# Designing an antibody Fv against Giardia cytochrome b5

The target is outer mitochondrial membrane cytochrome b5 from Giardia: MSEHHGRPSGVAFLMQHRRIKGVPAHVAANTNYTANQVYEHRSEDDCWVTYRGRVYDITQYLDWHPAGKDILRPFFGYDITEACNVAHSWVGIHKMIEPLHIGMLQGPPRLLQGYDYDALRTRDLRRGSPA

The starting heavy chain (HC) and light chain (LC), each numbered sequentially, are: VH: EVQLQESGPSLVKPSQTLSLTCSVTGDSISEYYSSWIRKFPGNKLEYMGYISDDGSTKYHPSLKSRISITRDTSKNQYYLQLNSVTTEDTATYYCARRSLRYWGQGTSVTVSS VL: DIVLTQSPATLSVTPGDSVSLSCRASQSVNNRVHWYQQKSHESPRLLIKYTSMSLSGIPSRFSGSGSGTDFTLSINSVETEDFGMYFCQQNFNRVYTFGGGTKLEIK

Every structure and effect described here comes from a computed prediction of the interface, not from measurement.

## The loop around target Glu44 and its flanks

With HC Y32N and HC R98Y, the binder is predicted to grip the target far worse than the starting design, which remains our reference. In that design, HC Tyr32 lies against target Glu44 and Asp45 and hydrogen bonds to target Lys69, while HC Arg98 only grazes target Asp45. The mutant cannot be placed reliably, so we can neither read its contacts nor blame one substitution.

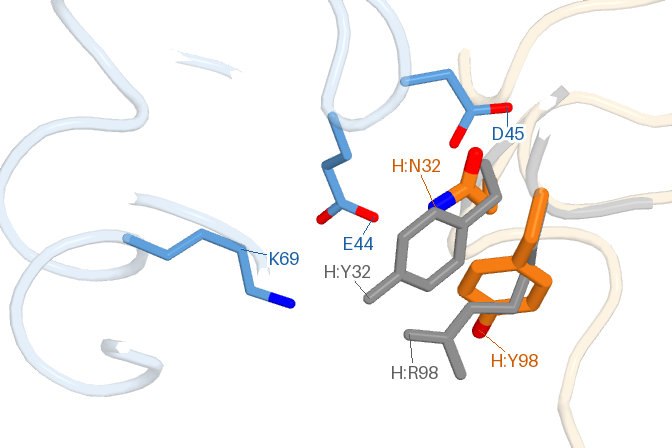
HC Y32N and HC R98Y are overlaid on the reference pose, with old side chains gray, new ones orange, and target Glu44, Asp45 and Lys69 blue. These views use one predicted model apiece and draw its polar contacts as dashes; only those that persist from model to model count as bonds in the text.

The LC R94S mutant is expected to perform worse than the reference. LC Arg94, in CDR-L3, rests against target Glu40. Serine has neither the reach nor the positive charge to complement that acid, which may explain the loss, although the mutant's pose is uncertain.

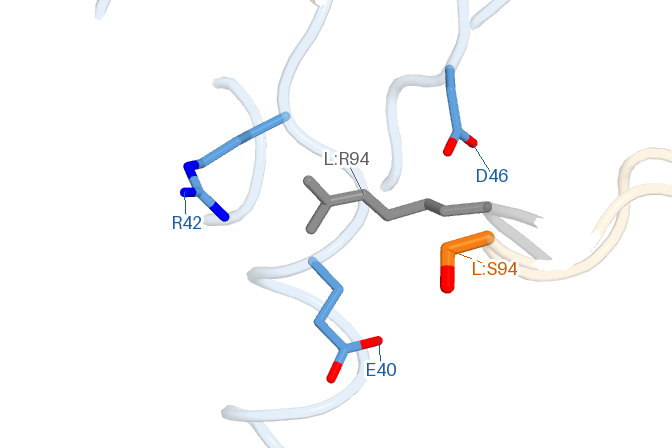
LC R94S is shown with target Glu40, Arg42 and Asp46.

With HC Y32G and LC M53Q, the modelled complex seems more tightly bound, and this mutant becomes the reference. HC Gly32 gives up the tyrosine's contacts and only skims target residues 43 to 45. LC Gln53 trades methionine's packing against target Trp64 for a faint contact with target Gln60. Elsewhere, HC Tyr33 gains a hydrogen bond to target Asp46, as does HC Asp53 to target Ser43, while LC Lys49 loses its salt bridge to target Asp63. Removing the ring may let its neighbours settle against the loop, but neither substitution is tested alone.

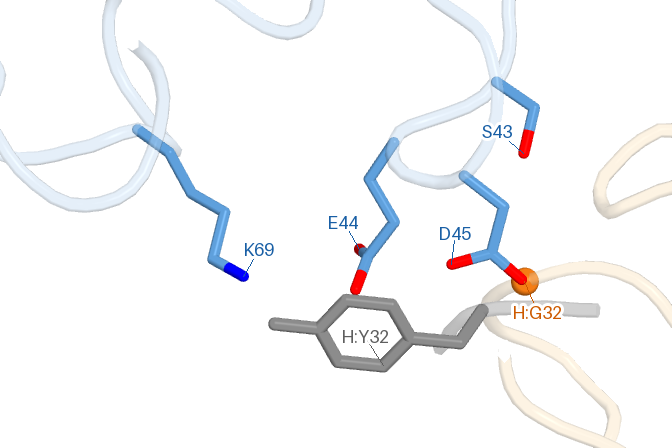
HC Y32G is shown with target Ser43, Glu44, Asp45 and Lys69.

## The surface around target Asp46, Trp48 and Asp57

With HC R98K and LC R32I, the predicted grip is far weaker. In the reference, HC Arg98 forms a salt bridge with target Glu44, and LC Arg32 bridges target Asp46 and Asp57 while hydrogen bonding to target Thr59. Lysine preserves a charge, whereas isoleucine offers carboxylates no partner. That makes the LC substitution the likelier culprit, though there is no dependable pose to check.

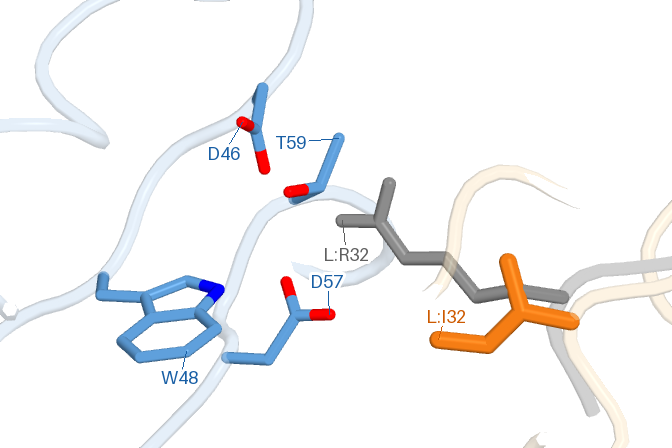
LC R32I is overlaid on the reference pose beside target Asp46, Trp48, Asp57 and Thr59.

The mutant carrying LC R32L and LC R94K is computed to perform far worse than the reference. Leucine cannot reproduce the polar contacts of LC Arg32. Lysine keeps the charge of LC Arg94, which here pairs with target Glu40 and leans on target His41. The new arrangement is uncertain, but a hydrocarbon facing the target's aspartates is again a plausible cost.

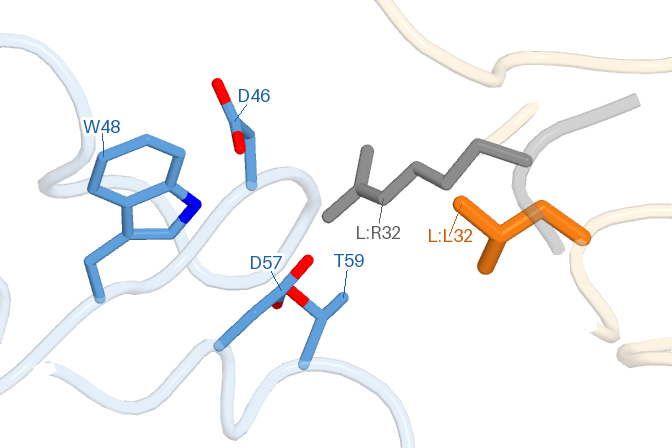
LC R32L is shown with target Asp46, Trp48, Asp57 and Thr59.

With HC S56K and LC F92L, the complex is predicted to be more tightly bound, and both substitutions enter the reference. LC Phe92 only brushes target Tyr33 and Trp48, whereas leucine nestles against the tryptophan, perhaps because a smaller, branched group fits better. HC Lys56 reaches further than serine and lies along target Arg42 despite their like charges. LC Asn31 also gains a hydrogen bond to the backbone of target Lys21, and the LC Lys49 salt bridge returns. The credit belongs to the pair.

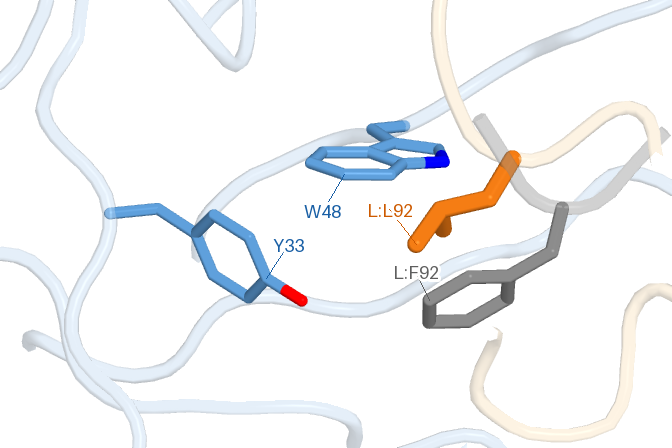
LC F92L is shown with target Tyr33 and Trp48.

With HC Y33L and LC Y50Q, the binder is expected to hold the target far less well. HC Leu33 keeps the tyrosine's packing against target Ser43 and its backbone hydrogen bond to target Asp45, but loses both packing and hydrogen bonding with target Asp46. LC Tyr50 rests against target Thr59 and Gln60, whereas glutamine scarcely meets the surface. LC Arg32 also loses its bond to target Thr59. Either ring, or both, may help seat the binder.

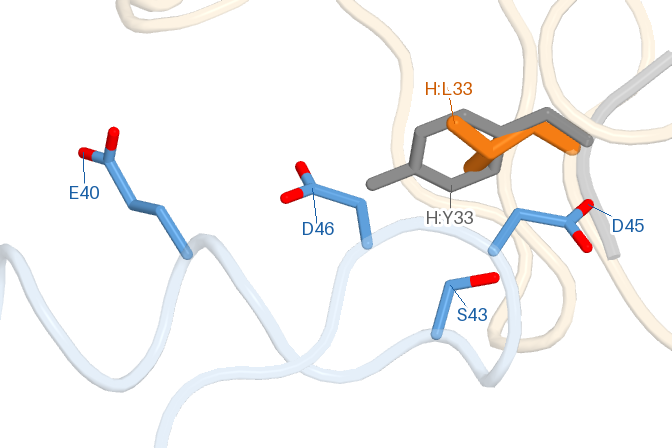
HC Y33L is shown with target Glu40, Ser43, Asp45 and Asp46.

The mutant with LC R32K and LC R94G falls far below the reference in predicted performance. LC Lys32 retains the salt bridge to target Asp57 but no longer engages target Asp46 or Thr59. LC position 94 has no stable contact before or after. Charge alone therefore seems insufficient at LC 32: arginine's broad guanidinium group can span partners that lysine's amine cannot. Glycine may add a cost by loosening CDR-L3.

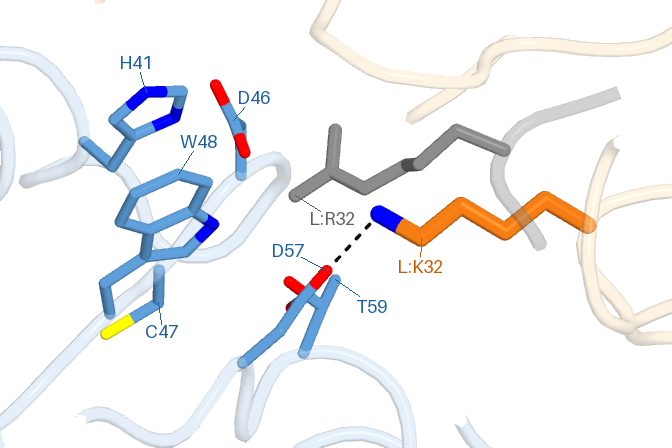
LC R32K is shown with target residues including Asp46, Asp57 and Thr59.

With HC Y33P, the modelled complex seems far more loosely bound. Proline sits against target Asp45, but the backbone hydrogen bond to that residue is gone, along with the tyrosine's contacts to target Ser43 and Asp46. Proline lacks an amide hydrogen and constrains the backbone, so it probably disturbs the loop as well as removing the ring. The salt bridge from HC Asp54 to target Arg42 also disappears.

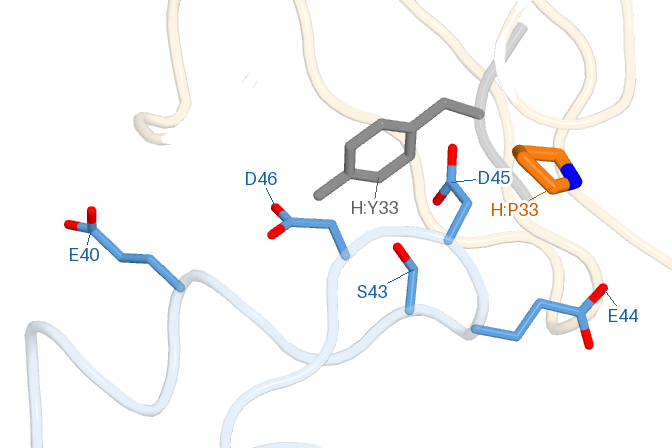
HC Y33P is shown with target Ser43, Glu44, Asp45 and Asp46.

## The rim near target Val23, Arg42 and Asp70

With LC N30R and LC Y50D, the computed grip is far poorer. In the reference, LC Asn30 touches target Val23 and hydrogen bonds to target Tyr33, while LC Tyr50 covers target Thr59 and Gln60. Arginine may crowd the first site, and aspartate brings negative charge toward an acidic region. Without a trustworthy pose, both ideas remain conjecture.

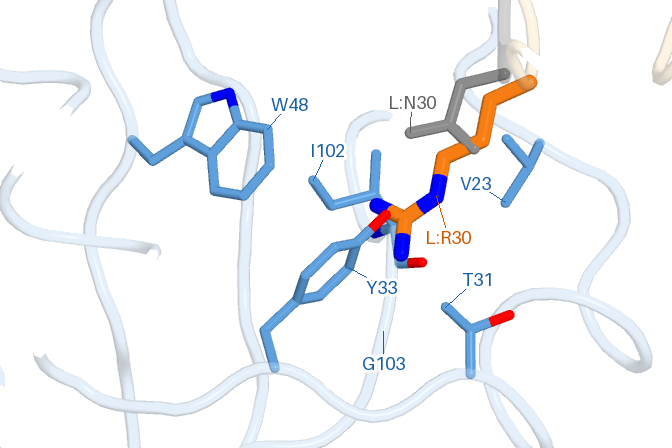
LC N30R is overlaid on the reference pose near target Val23, Tyr33, Trp48 and Ile102.

The HC D54I mutant is predicted to perform worse than the reference. HC Asp54, in CDR-H2, forms a salt bridge with target Arg42, which isoleucine hardly contacts. The LC Lys49 bridge is lost too. This lone substitution suggests that an acid is useful here, even though much of the nearby target surface is itself acidic.

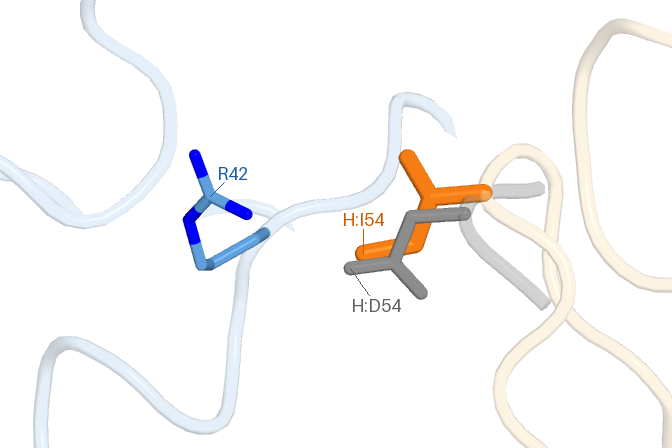
HC D54I is shown with target Arg42.

With HC E31R, the complex is expected to be more tightly bound, and the mutant becomes the reference. HC Glu31, in CDR-H1, holds a negative charge close to target Glu44. Arginine instead lies against that glutamate and forms a salt bridge with target Asp70. Exchanging repulsion for attraction apparently outweighs the nearness of positive target Arg73. Across the interface, LC Gln53 gains packing and a hydrogen bond to the backbone at target Arg19.

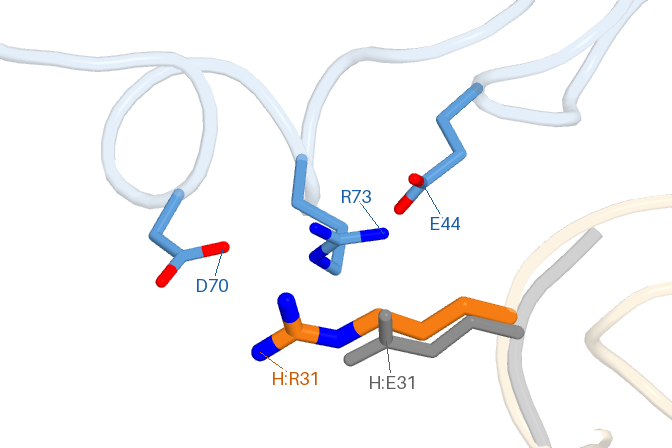
HC E31R is shown with target Glu44, Asp70 and Arg73.

## CDR-L1, CDR-L3 and the HC loops

With LC R32K and LC L92Q, the binder is predicted to grip the target worse. Lysine again keeps target Asp57 while losing target Asp46 and Thr59, and polar glutamine fails to replace leucine against target Trp48. The pose shifts, and salt bridges from HC Lys58 to target Glu40 and from HC Arg98 to target Asp45 break. These LC positions may thus help align the whole Fv.

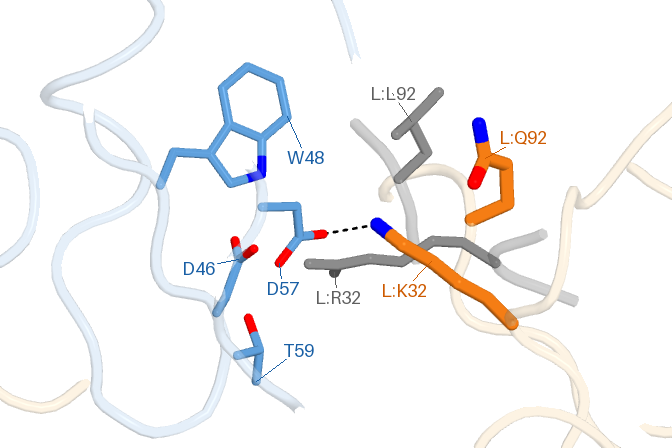
LC R32K and LC L92Q are shown with target Asp46, Trp48, Asp57 and Thr59.

The LC N31F mutant is computed to fare worse than the reference. LC Asn31 hydrogen bonds to the backbone of target Lys21. Phenylalanine lies against target Lys21 and Gly22 but cannot make that bond, and LC Gln53 loses its packing against target Arg19. Added nonpolar contact seems a poor exchange for a well-placed polar one.

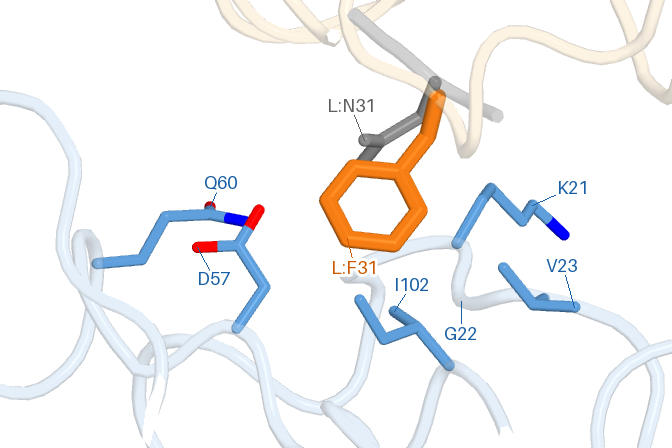
LC N31F is shown with target residues including Lys21, Gly22 and Val23.

With HC D54L and HC R98N, the predicted complex is far looser. Leucine gives up the salt bridge to target Arg42, as isoleucine does. In CDR-H3, HC Arg98 pairs with target Glu44 and Asp45, whereas short, neutral asparagine only grazes the latter. HC Tyr33 also loses its hold on target Asp46. Removing complementary charges from both loops probably accounts for the large drop.

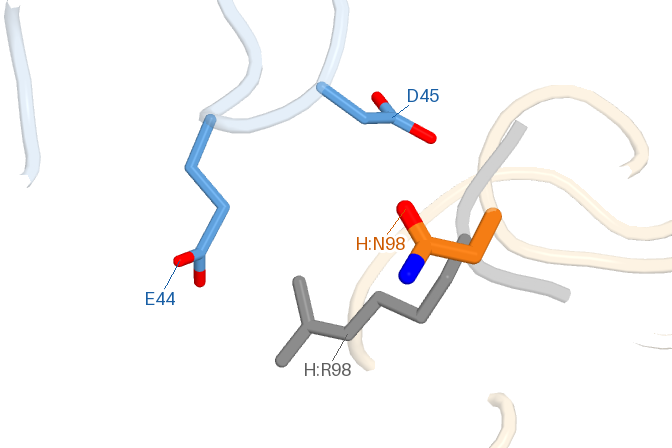
HC R98N is shown with target Glu44 and Asp45.

With LC R32K and LC L92Y, the expected grip is far weaker. Once more, lysine engages only target Asp57. Tyrosine makes no lasting contact where leucine meets target Trp48, echoing the marginal contact of phenylalanine before LC F92L. An aromatic target residue need not favor an aromatic partner, although the accompanying lysine obscures the tyrosine's own effect.

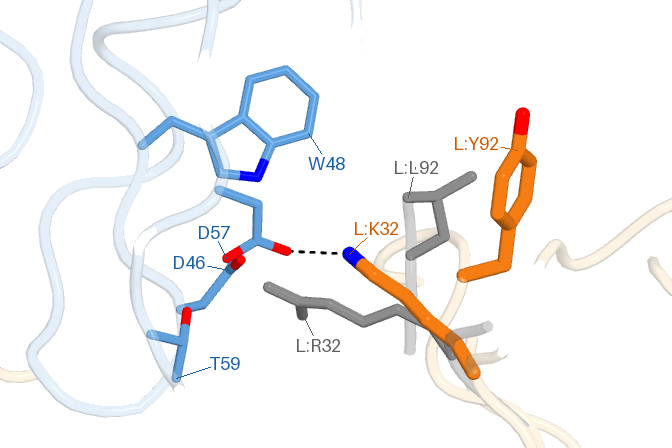
LC R32K and LC L92Y are shown with target Asp46, Trp48, Asp57 and Thr59.

The mutant with HC G32Y and LC L92N is predicted to perform far worse than the reference. It restores a ring where HC Gly32 skims target residues 43 to 45, and replaces the leucine beside target Trp48 with a polar amide. Crowding and lost hydrophobic contact are both plausible, but no reliable pose emerges to distinguish them.

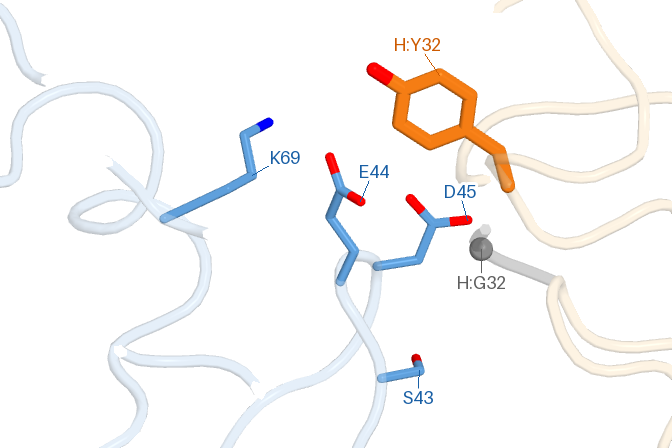
HC G32Y is shown with target Ser43, Glu44, Asp45 and Lys69.

## The interface as a whole

The best design carries HC E31R, Y32G and S56K with LC M53Q and F92L. It is predicted to bind far better than the starting design, and its interface is modelled with confidence.

Its sequences are: VH: EVQLQESGPSLVKPSQTLSLTCSVTGDSISRGYSSWIRKFPGNKLEYMGYISDDGKTKYHPSLKSRISITRDTSKNQYYLQLNSVTTEDTATYYCARRSLRYWGQGTSVTVSS VL: DIVLTQSPATLSVTPGDSVSLSCRASQSVNNRVHWYQQKSHESPRLLIKYTSQSLSGIPSRFSGSGSGTDFTLSINSVETEDFGMYFCQQNLNRVYTFGGGTKLEIK

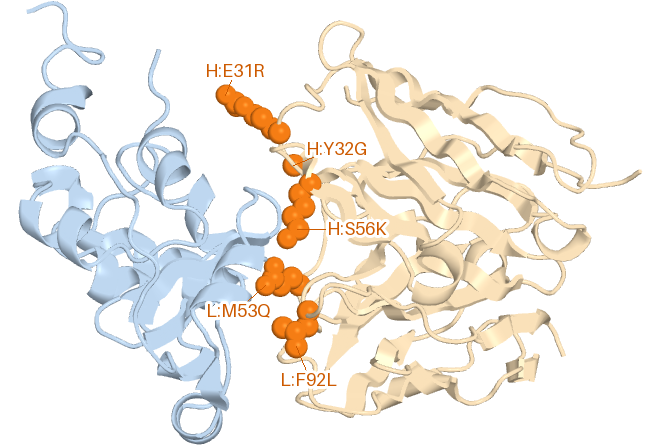
The final complex is shown with the target pale blue, the binder pale orange, and side chains that differ from the start as orange spheres.

The predictions favor positive side chains placed precisely against the target's acids. LC Arg32 spans target Asp46, Asp57 and Thr59, and every mutant replacing it does worse, even with lysine, though each carries a second substitution. HC Arg98 serves target Glu44 and Asp45, HC Arg31 reaches target Asp70, and HC Lys56 and Lys58 pair with target Glu40 in the final design. Charge matching is local, since target Arg42 is better met by aspartate at HC 54.

Around these charges, the predictions favor tyrosine at HC 33 for packing and hydrogen bonding, and a small polar amide at LC 31 for the target backbone. Paired substitutions give less direct support to glycine at HC 32, tyrosine at LC 50, glutamine at LC 53, and leucine at LC 92 against target Trp48. The changes they disfavor are hydrophobic groups in place of salt bridge partners, proline at HC 33, an acid at HC 31, a bulky ring at LC 31, and probably polar or aromatic side chains at LC 92.